# A Minibinder on the Acidic Face of a DNA-Binding Protein

One tyrosine of the target, a DNA-binding protein, served the starting binder in two ways: it packed against a lysine and a tryptophan, and its backbone hydrogen-bonded to that tryptophan. Beside it ran a hydrophobic strip bordered by acidic residues, which the 64-residue minibinder covered with two helices.

Target sequence: MMKTEQAIIELLALPQLADSPARGRFTSGETADAASYLAEDIAEARVRISDEQRDGLLAGIEEYADGDRDLFEAYARLLNPENWE

Starting binder: SLKELRKIYLETIKELKRVWRVFKPIKEVYNTGKASGEIKAQYFAIREKYNEVKAKVKGYLALV

The two are predicted to dock like this:
């Protein structure tokens, strides 16, 4: 399973996501918060990502949500590609 | 339209995250059982705002 950090590194290399606020959060050590910002930008820009990248982001988002299932599910919905087509 | 609802949904989730960033640390202090009266008042105020925005998110989720 791809780790959150690896997913963030790969996704920030994409031109569509290069200016994401996630970069600053990630470089400051706020990995879980960075995953949440990437989910927002991916949904807004309709960036195609791999299942492994999605799982990596969701793991970070779950940590960020800290037991709030509604917050987690809201972000998981953002990464569901079936609603972007 | 469904495209407009999805845009509003994303914007509302961004608002929820902004409120969560303030709420989470206050909630952690509150949960120690030793929060000051000022922190307790902040906790209840931000919790109410957080729950308000969360309800909006859940309402839009039912529509999309």
């Amino acid at each position: 399973m791809m780790k959150t950090e690896q997913a963030i590194i790969e996704l920030l290399a994409l031109p569509q996501l290069a200016d994401s606020p996630a970069r600053g959060r990630f470089t400051s050590g706020e990995t879980a918060d960075a995953a949440s910002y990437l989910a927002e930008d991916i949904a807004e820009a309709r960036v195609r990502i791999s299942d492994e990248q999605r799982d990596g982001l969701l793991a970070g988002i779950e940590e960020y949500a800290d037991g709030d299932r509604d917050l987690f599910e809201a972000y998981a919905r953002l990464l569901n590609p079936e609603n972007w087509e | 339209s469904l495209k407009e609802l999805r845009k509003i949904y994303l914007e509302t989730i961004k608002e929820l995250k902004r409120v969560w960033r303030v709420f989470k640390p206050i909630k952690e202090v509150y949960n120690t059982g030793k929060a000051s009266g000022e922190i307790k008042a902040q906790y209840f105020a931000i919790r109410e705002k957080y729950n308000e925005v969360k309800a909006k998110v859940k309402g839009y989720l039912a529509l999309v």

All structures and outcomes described here were computed, and none was measured in the laboratory. Each variant carried one or two swaps in the binder and was compared with the reference, the best design up to that point. Swaps were carried forward only where stated.

## The middle of helix 1

The K17A swap removed a lysine that formed a salt bridge with target Asp33 and lay against Ser36, Tyr37, Tyr64 and Tyr75. Set against the reference, the variant showed inferior predicted binding. Alanine touched target Glu40 and Tyr75, while binder Arg21 gained target Ser36 and Glu40. In this background, those gains apparently did not repay the loss.

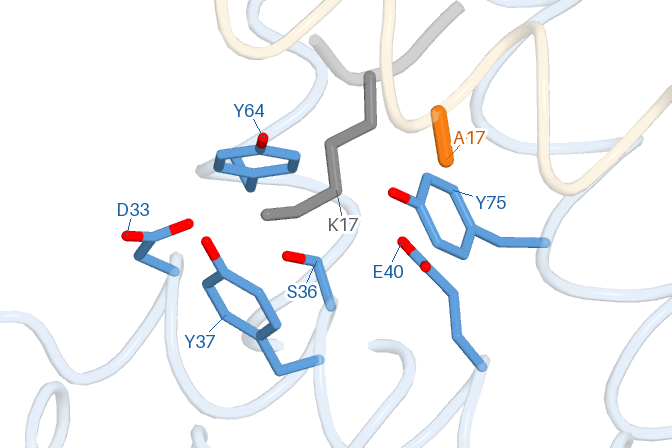
K17A near target Asp33, Glu40 and Tyr75, with the old side chain gray, the new one orange and target residues blue. Only one of the repeated predictions is pictured each time, with dashes for its possible hydrogen bonds; the discussion ignores those that don't recur across predictions.

The next variant paired K17L with Y50K, which replaced a tyrosine hydrogen-bonded to target Asp68. Engineered into the reference, the pair greatly loosened modelled binding. The binder shifted, its Leu17 kept only target Tyr75, and its Lys50 found no lasting partner. Either swap could have been responsible.

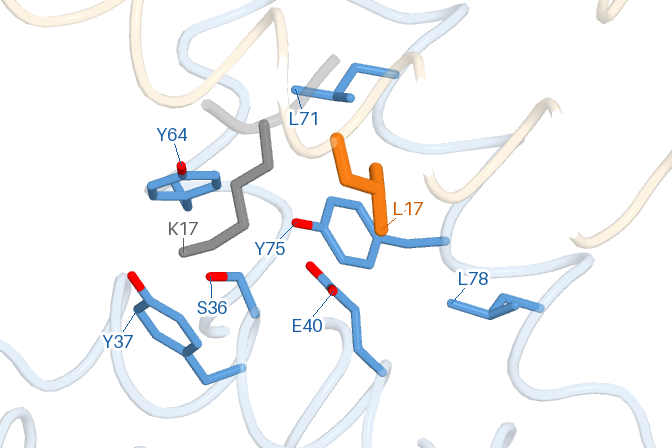
K17L among target Tyr37, Tyr64 and Tyr75.

R6I, at an arginine that grazed target Asn83, came with K17E, which reversed the charge facing target Asp33. Here the swaps sharply lowered predicted binding, and no reliable complex emerged. Repulsion between glutamate and the acidic surface is plausible, although its effect was not isolated.

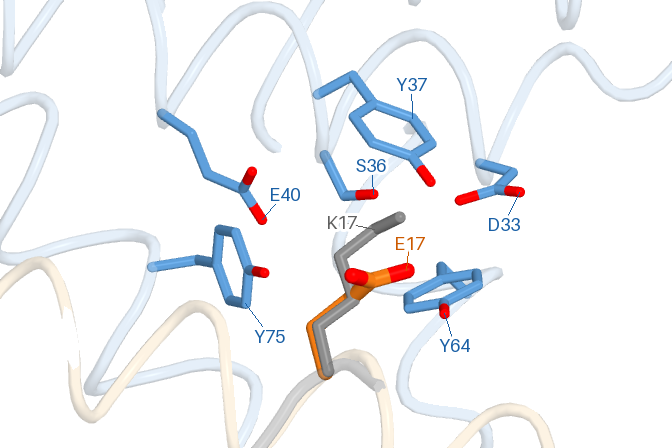
K17E laid onto the earlier pose, near target Asp33 and Glu40.

## Helix 1 along the hydrophobic strip

Y9L replaced a tyrosine resting on target Leu78. Predicted binding by this variant surpassed that of the reference, and it became the new reference. The leucine made no persistent target contact, so the contacts do not explain the gain.

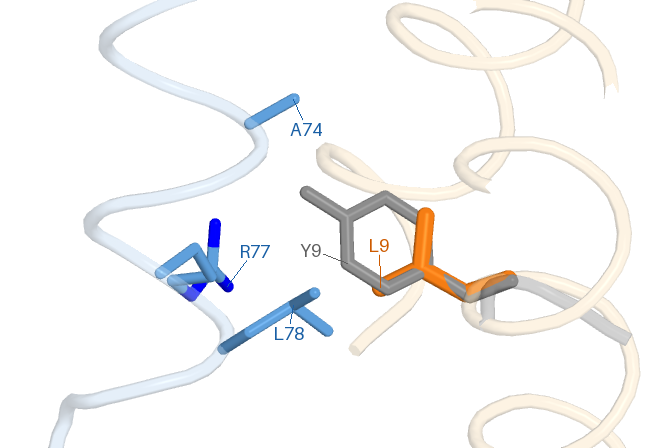
Y9L beside target Ala74, Arg77 and Leu78.

L10K altered a leucine lying on target Glu40, Glu44 and Leu78, while K17S removed the lysine that now bridged target Asp33 and Glu40. Computationally, this binder bound unfavorably compared with the reference. In a shifted pose, its Lys10 paired with target Glu40, Asp41 and Glu44, and its Ser17 hydrogen-bonded to target Asp33. Binder Ile13 lost target Ala74 and Leu78, suggesting that the new salt bridges came at the expense of hydrophobic packing.

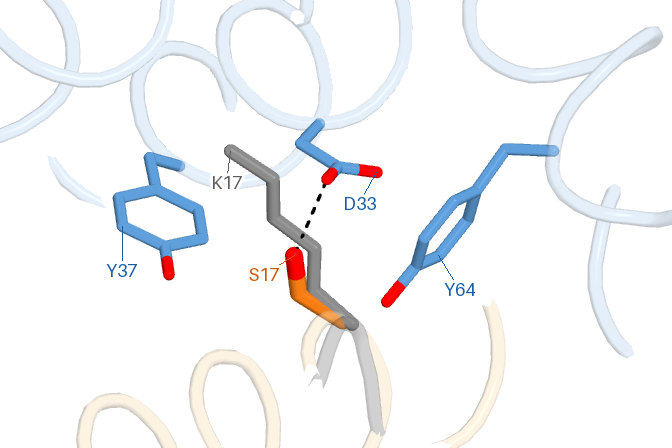
K17S near target Asp33, Tyr37 and Tyr64, with the old binder laid onto the new pose.

K14F replaced a lysine that leaned on target Glu40 and paired with Glu44. Against the reference, its computed binding was far inferior. The binder could not be placed with confidence, perhaps because a bulky, uncharged ring suits these carboxylates poorly.

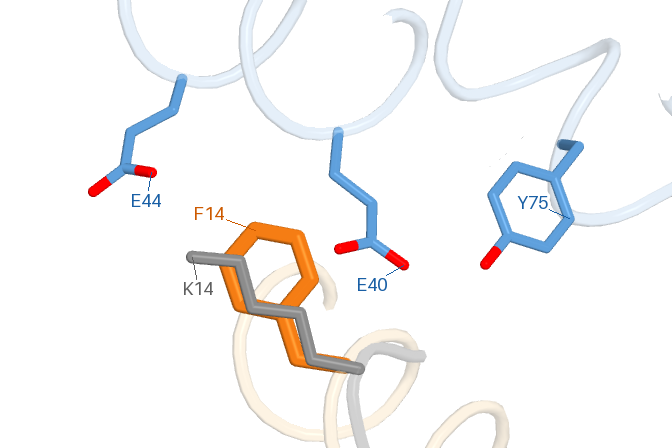
K14F beside target Glu40, Glu44 and Tyr75.

## Around target Tyr37, Tyr64 and the acidic loop

R21A removed an arginine that paired with target Asp33 and hydrogen-bonded to Tyr37, but also sat near the target's like-charged Arg25. Built into the reference, the swap roughly preserved predicted binding and was not kept. Alanine had no stable partner, so relief from repulsion may have offset the lost bonds.

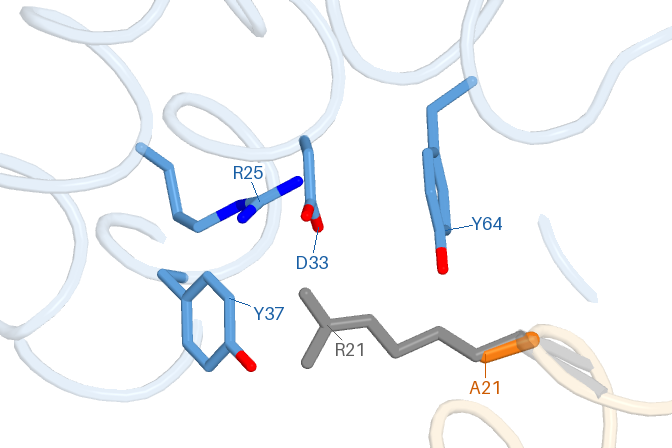
R21A near target Arg25, Asp33 and Tyr37.

W20M replaced the tryptophan that bonded to the backbone of target Tyr64 and nestled among Tyr64, Ala65, Asp68 and Leu71. Here the swap lowered modelled binding greatly. Methionine retained only target Leu71, probably because it offers neither the broad indole ring nor its hydrogen-bond donor.

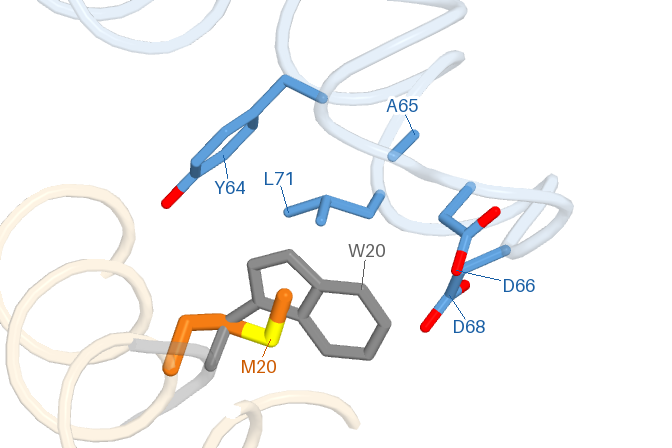
W20M among target Tyr64, Ala65, Asp68 and Leu71.

K3Q changed a lysine with no regular target contact, and Y50R changed the tyrosine on target Asp68. Predicted binding by the variant trailed far behind that of the reference. Binder Gln3 only brushed target Arg46, and binder Arg50 scarcely reached target Asp68. Opposite charge seemed a poor substitute for the tyrosine's fit, though the swaps were not separated.

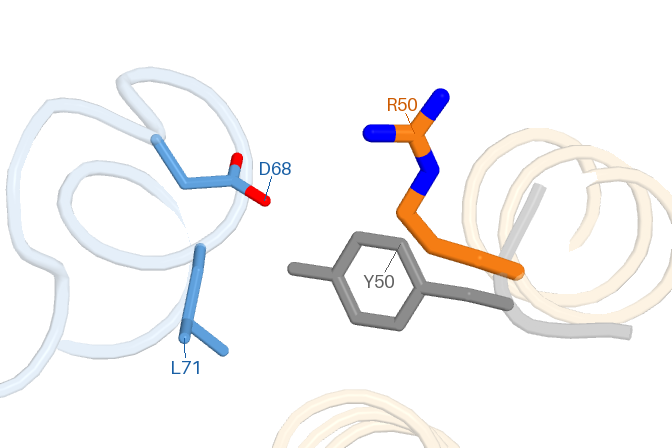
Y50R beside target Asp68 and Leu71.

R21L again removed the arginine bonded to target Asp33 and Tyr37. Computationally, the variant bound less favorably than the reference. Leucine made glancing contact with target Tyr64, and binder Trp20 lost its packing against target Asp68. Since alanine had been tolerated, the cost probably came from placing a larger nonpolar group in polar surroundings.

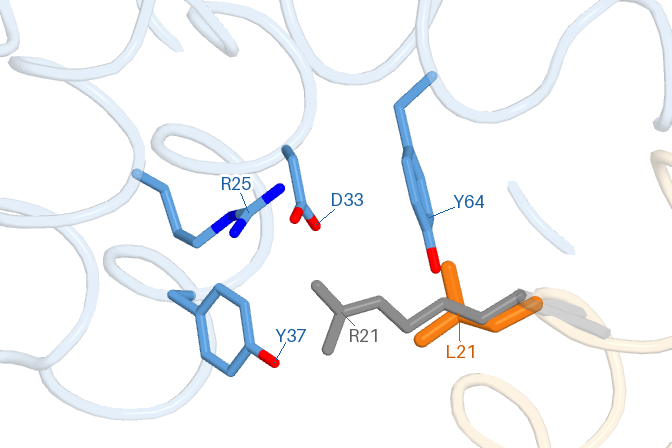
R21L near target Asp33, Tyr37 and Tyr64.

## Contacts across both helices

L10F enlarged the leucine on target Glu40, Glu44 and Leu78, while L61A shortened the leucine on target Arg77. Set against the reference, the variant was predicted to be far inferior. No dependable pose was obtained, leaving crowding at binder position 10 and lost packing at 61 as possible causes.

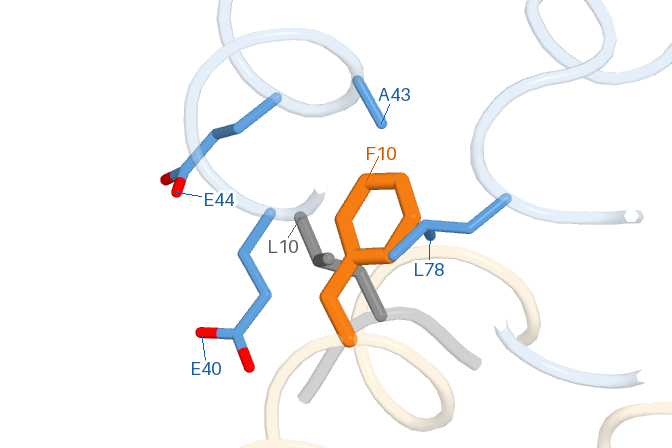
L10F among target Glu40, Glu44 and Leu78.

R21P put proline in place of the helical arginine facing target Asp33 and Tyr37. Introduced into the reference, it severely loosened computed binding and left the binder's placement uncertain. Proline lacks the amide hydrogen that a helix uses for backbone bonding, so distortion of helix 1 would explain why it fared so much worse than alanine.

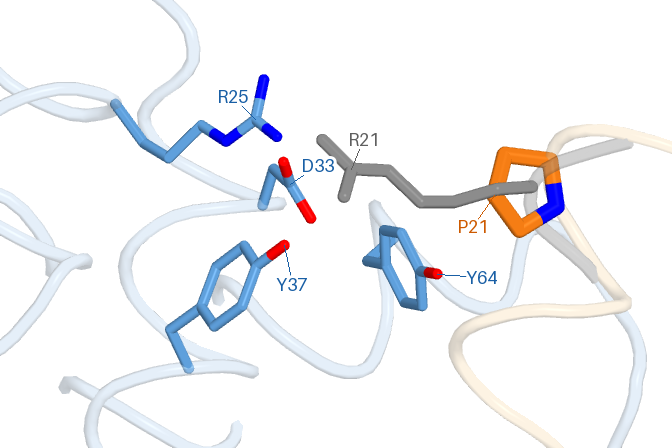
R21P near target Arg25, Asp33 and Tyr37.

K54H replaced a lysine that bridged target Asp68 and Asp70. Here predicted binding fell steeply. Histidine hydrogen-bonded to target Asp68 but lost Asp70, and binder Trp20 lost its bond to target Tyr64. A shorter, mostly neutral side chain presumably could not hold both carboxylates.

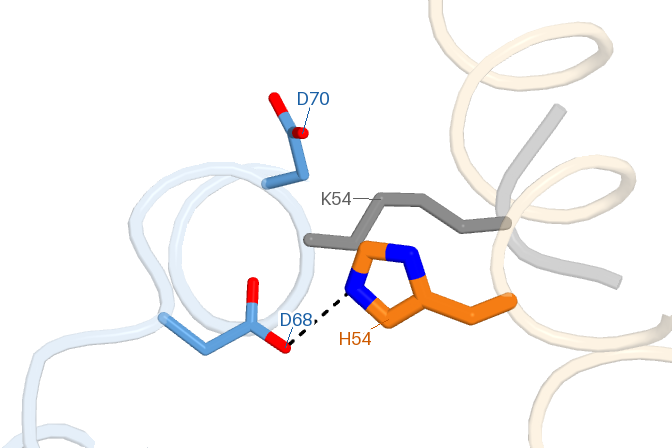
K54H beside target Asp68 and Asp70.

W20L removed the tryptophan on target Tyr64 and Leu71, and L61D placed an acid where leucine had met target Arg77. Modelled binding fell far short of the reference's. The binder moved, and although its Asp61 formed a salt bridge with target Arg77, its Leu20 had no lasting contact. The W20M result suggests that losing the indole contributed.

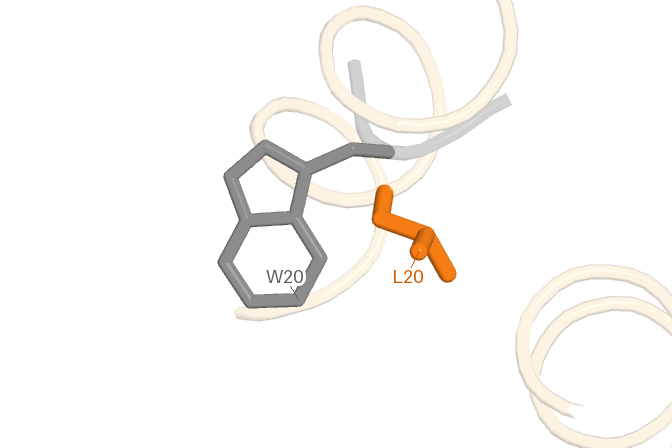
W20L, with the old binder laid onto the new pose.

I13L and L61I exchanged isomers, the first on target Ala74, Tyr75 and Leu78 and the second on target Arg77. Computationally, this binder compared very unfavorably with the reference. Its Leu13 kept the same partners and its Ile61 added target Glu73 and Ala74, but its Lys17 lost the bridge to target Asp33. Side-chain shape may have mattered, though the contacts hardly explain so large a drop.

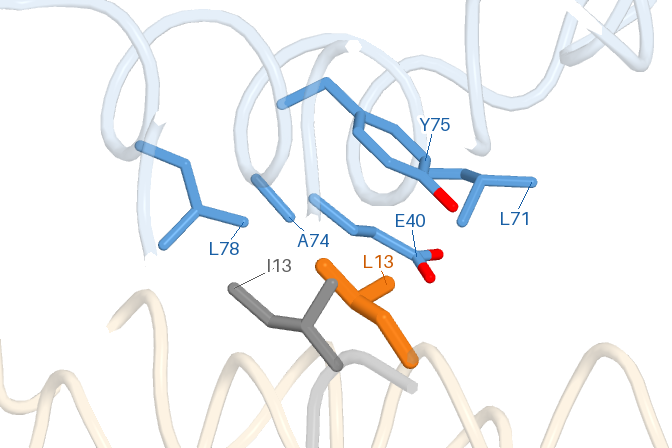
I13L against target Ala74, Tyr75 and Leu78.

K54F and L61F put aromatic rings in place of the lysine on target Asp68 and Asp70 and the leucine on target Arg77. Beside the reference, the variant's predicted binding was far poorer, with no trustworthy pose. Loss of charge at binder position 54 would agree with K54H, but either ring could have interfered.

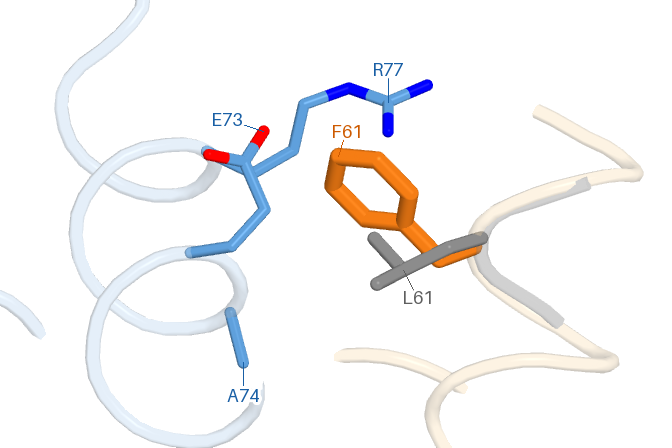
L61F laid onto the earlier pose, near target Glu73, Ala74 and Arg77.

## The polar borders of the site

K14R exchanged the lysine on target Glu40 and Glu44 for another basic residue. Engineered into the reference, it left expected binding about level and was not retained. Arginine formed salt bridges with target Glu40, Asp41 and Glu44, while binder Lys17 lost its bridge to target Glu40. Together with K14F, this suggested that positive charge mattered more than which residue supplied it.

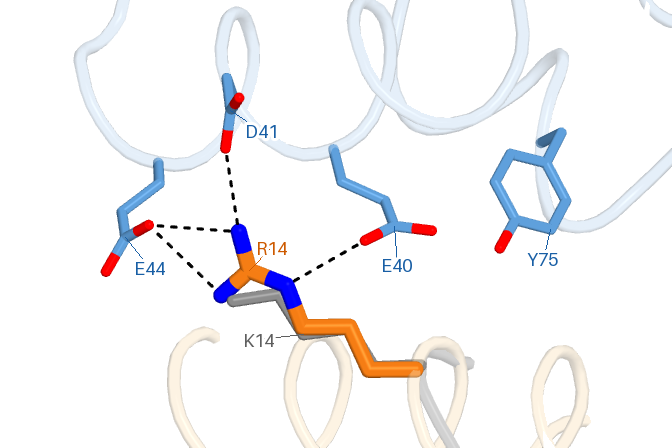
K14R beside target Glu40, Asp41 and Glu44.

Y50L changed only the tyrosine that packed against and hydrogen-bonded to target Asp68. Here the swap greatly lowered computed binding. Leucine hardly met the aspartate, implying that the tyrosine's reach and hydroxyl mattered, as the variants containing Y50K and Y50R had also suggested.

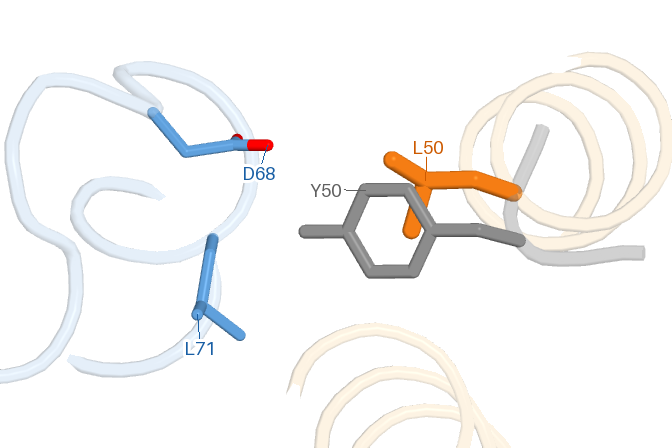
Y50L beside target Asp68 and Leu71.

R6K replaced an arginine now hydrogen-bonded to the backbone of target Asn83, and K17A removed the lysine contacting target Asp33, Ser36, Glu40 and the nearby tyrosines. Predicted binding by this variant surpassed that of the reference, and both swaps were kept. Binder Lys6 had no steady partner, while binder Ala17 touched target Glu40 and Tyr75. The pose shifted, bringing binder Leu9 and Ile13 onto target Arg77 and binder Leu10 onto target Trp84. This repacking may explain the gain. K17A alone had hurt the starting design, so its effect probably depended on R6K, Y9L or both.

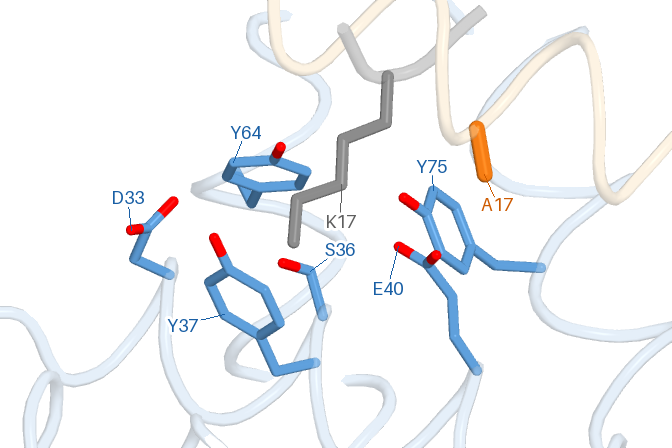
K17A near target Asp33, Glu40 and Tyr75.

## The interface as a whole

The best design carried R6K, Y9L and K17A. It was predicted to bind far better than the start, through a confidently modelled interface.

Final binder: SLKELKKILLETIKELARVWRVFKPIKEVYNTGKASGEIKAQYFAIREKYNEVKAKVKGYLALV

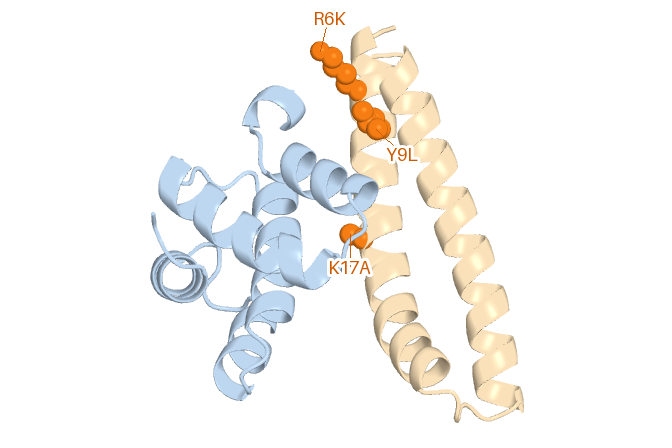
The final complex, with the target pale blue, the binder pale orange and the side chains that differ from the start as orange spheres.

The predictions favored a binder with aliphatic residues (Leu9, Leu10, Ile13, Leu16 and Leu61) along the target's strip from Leu71 to Trp84. Beside these, they favored aromatic hydrogen-bond donors: binder Trp20 for the backbone of target Tyr64, and binder Tyr50 for target Asp68. The acidic borders were best met by long basic side chains, with lysine or arginine at binder position 14 facing target Glu44 and lysine at 54 spanning target Asp68 and Asp70. Binder position 17 depended on context. Alanine served alongside Lys6 and Leu9, in a pose where binder Arg21 held target Asp33 and Glu40.

The predictions disfavored replacing the binder's Trp20 or Tyr50, removing the charge at 14 or 54, and placing leucine or proline at 21. Paired swaps involving binder positions 10, 13 or 61 also fared poorly, even when conservative, and added salt bridges did not rescue variants that gave up hydrophobic packing.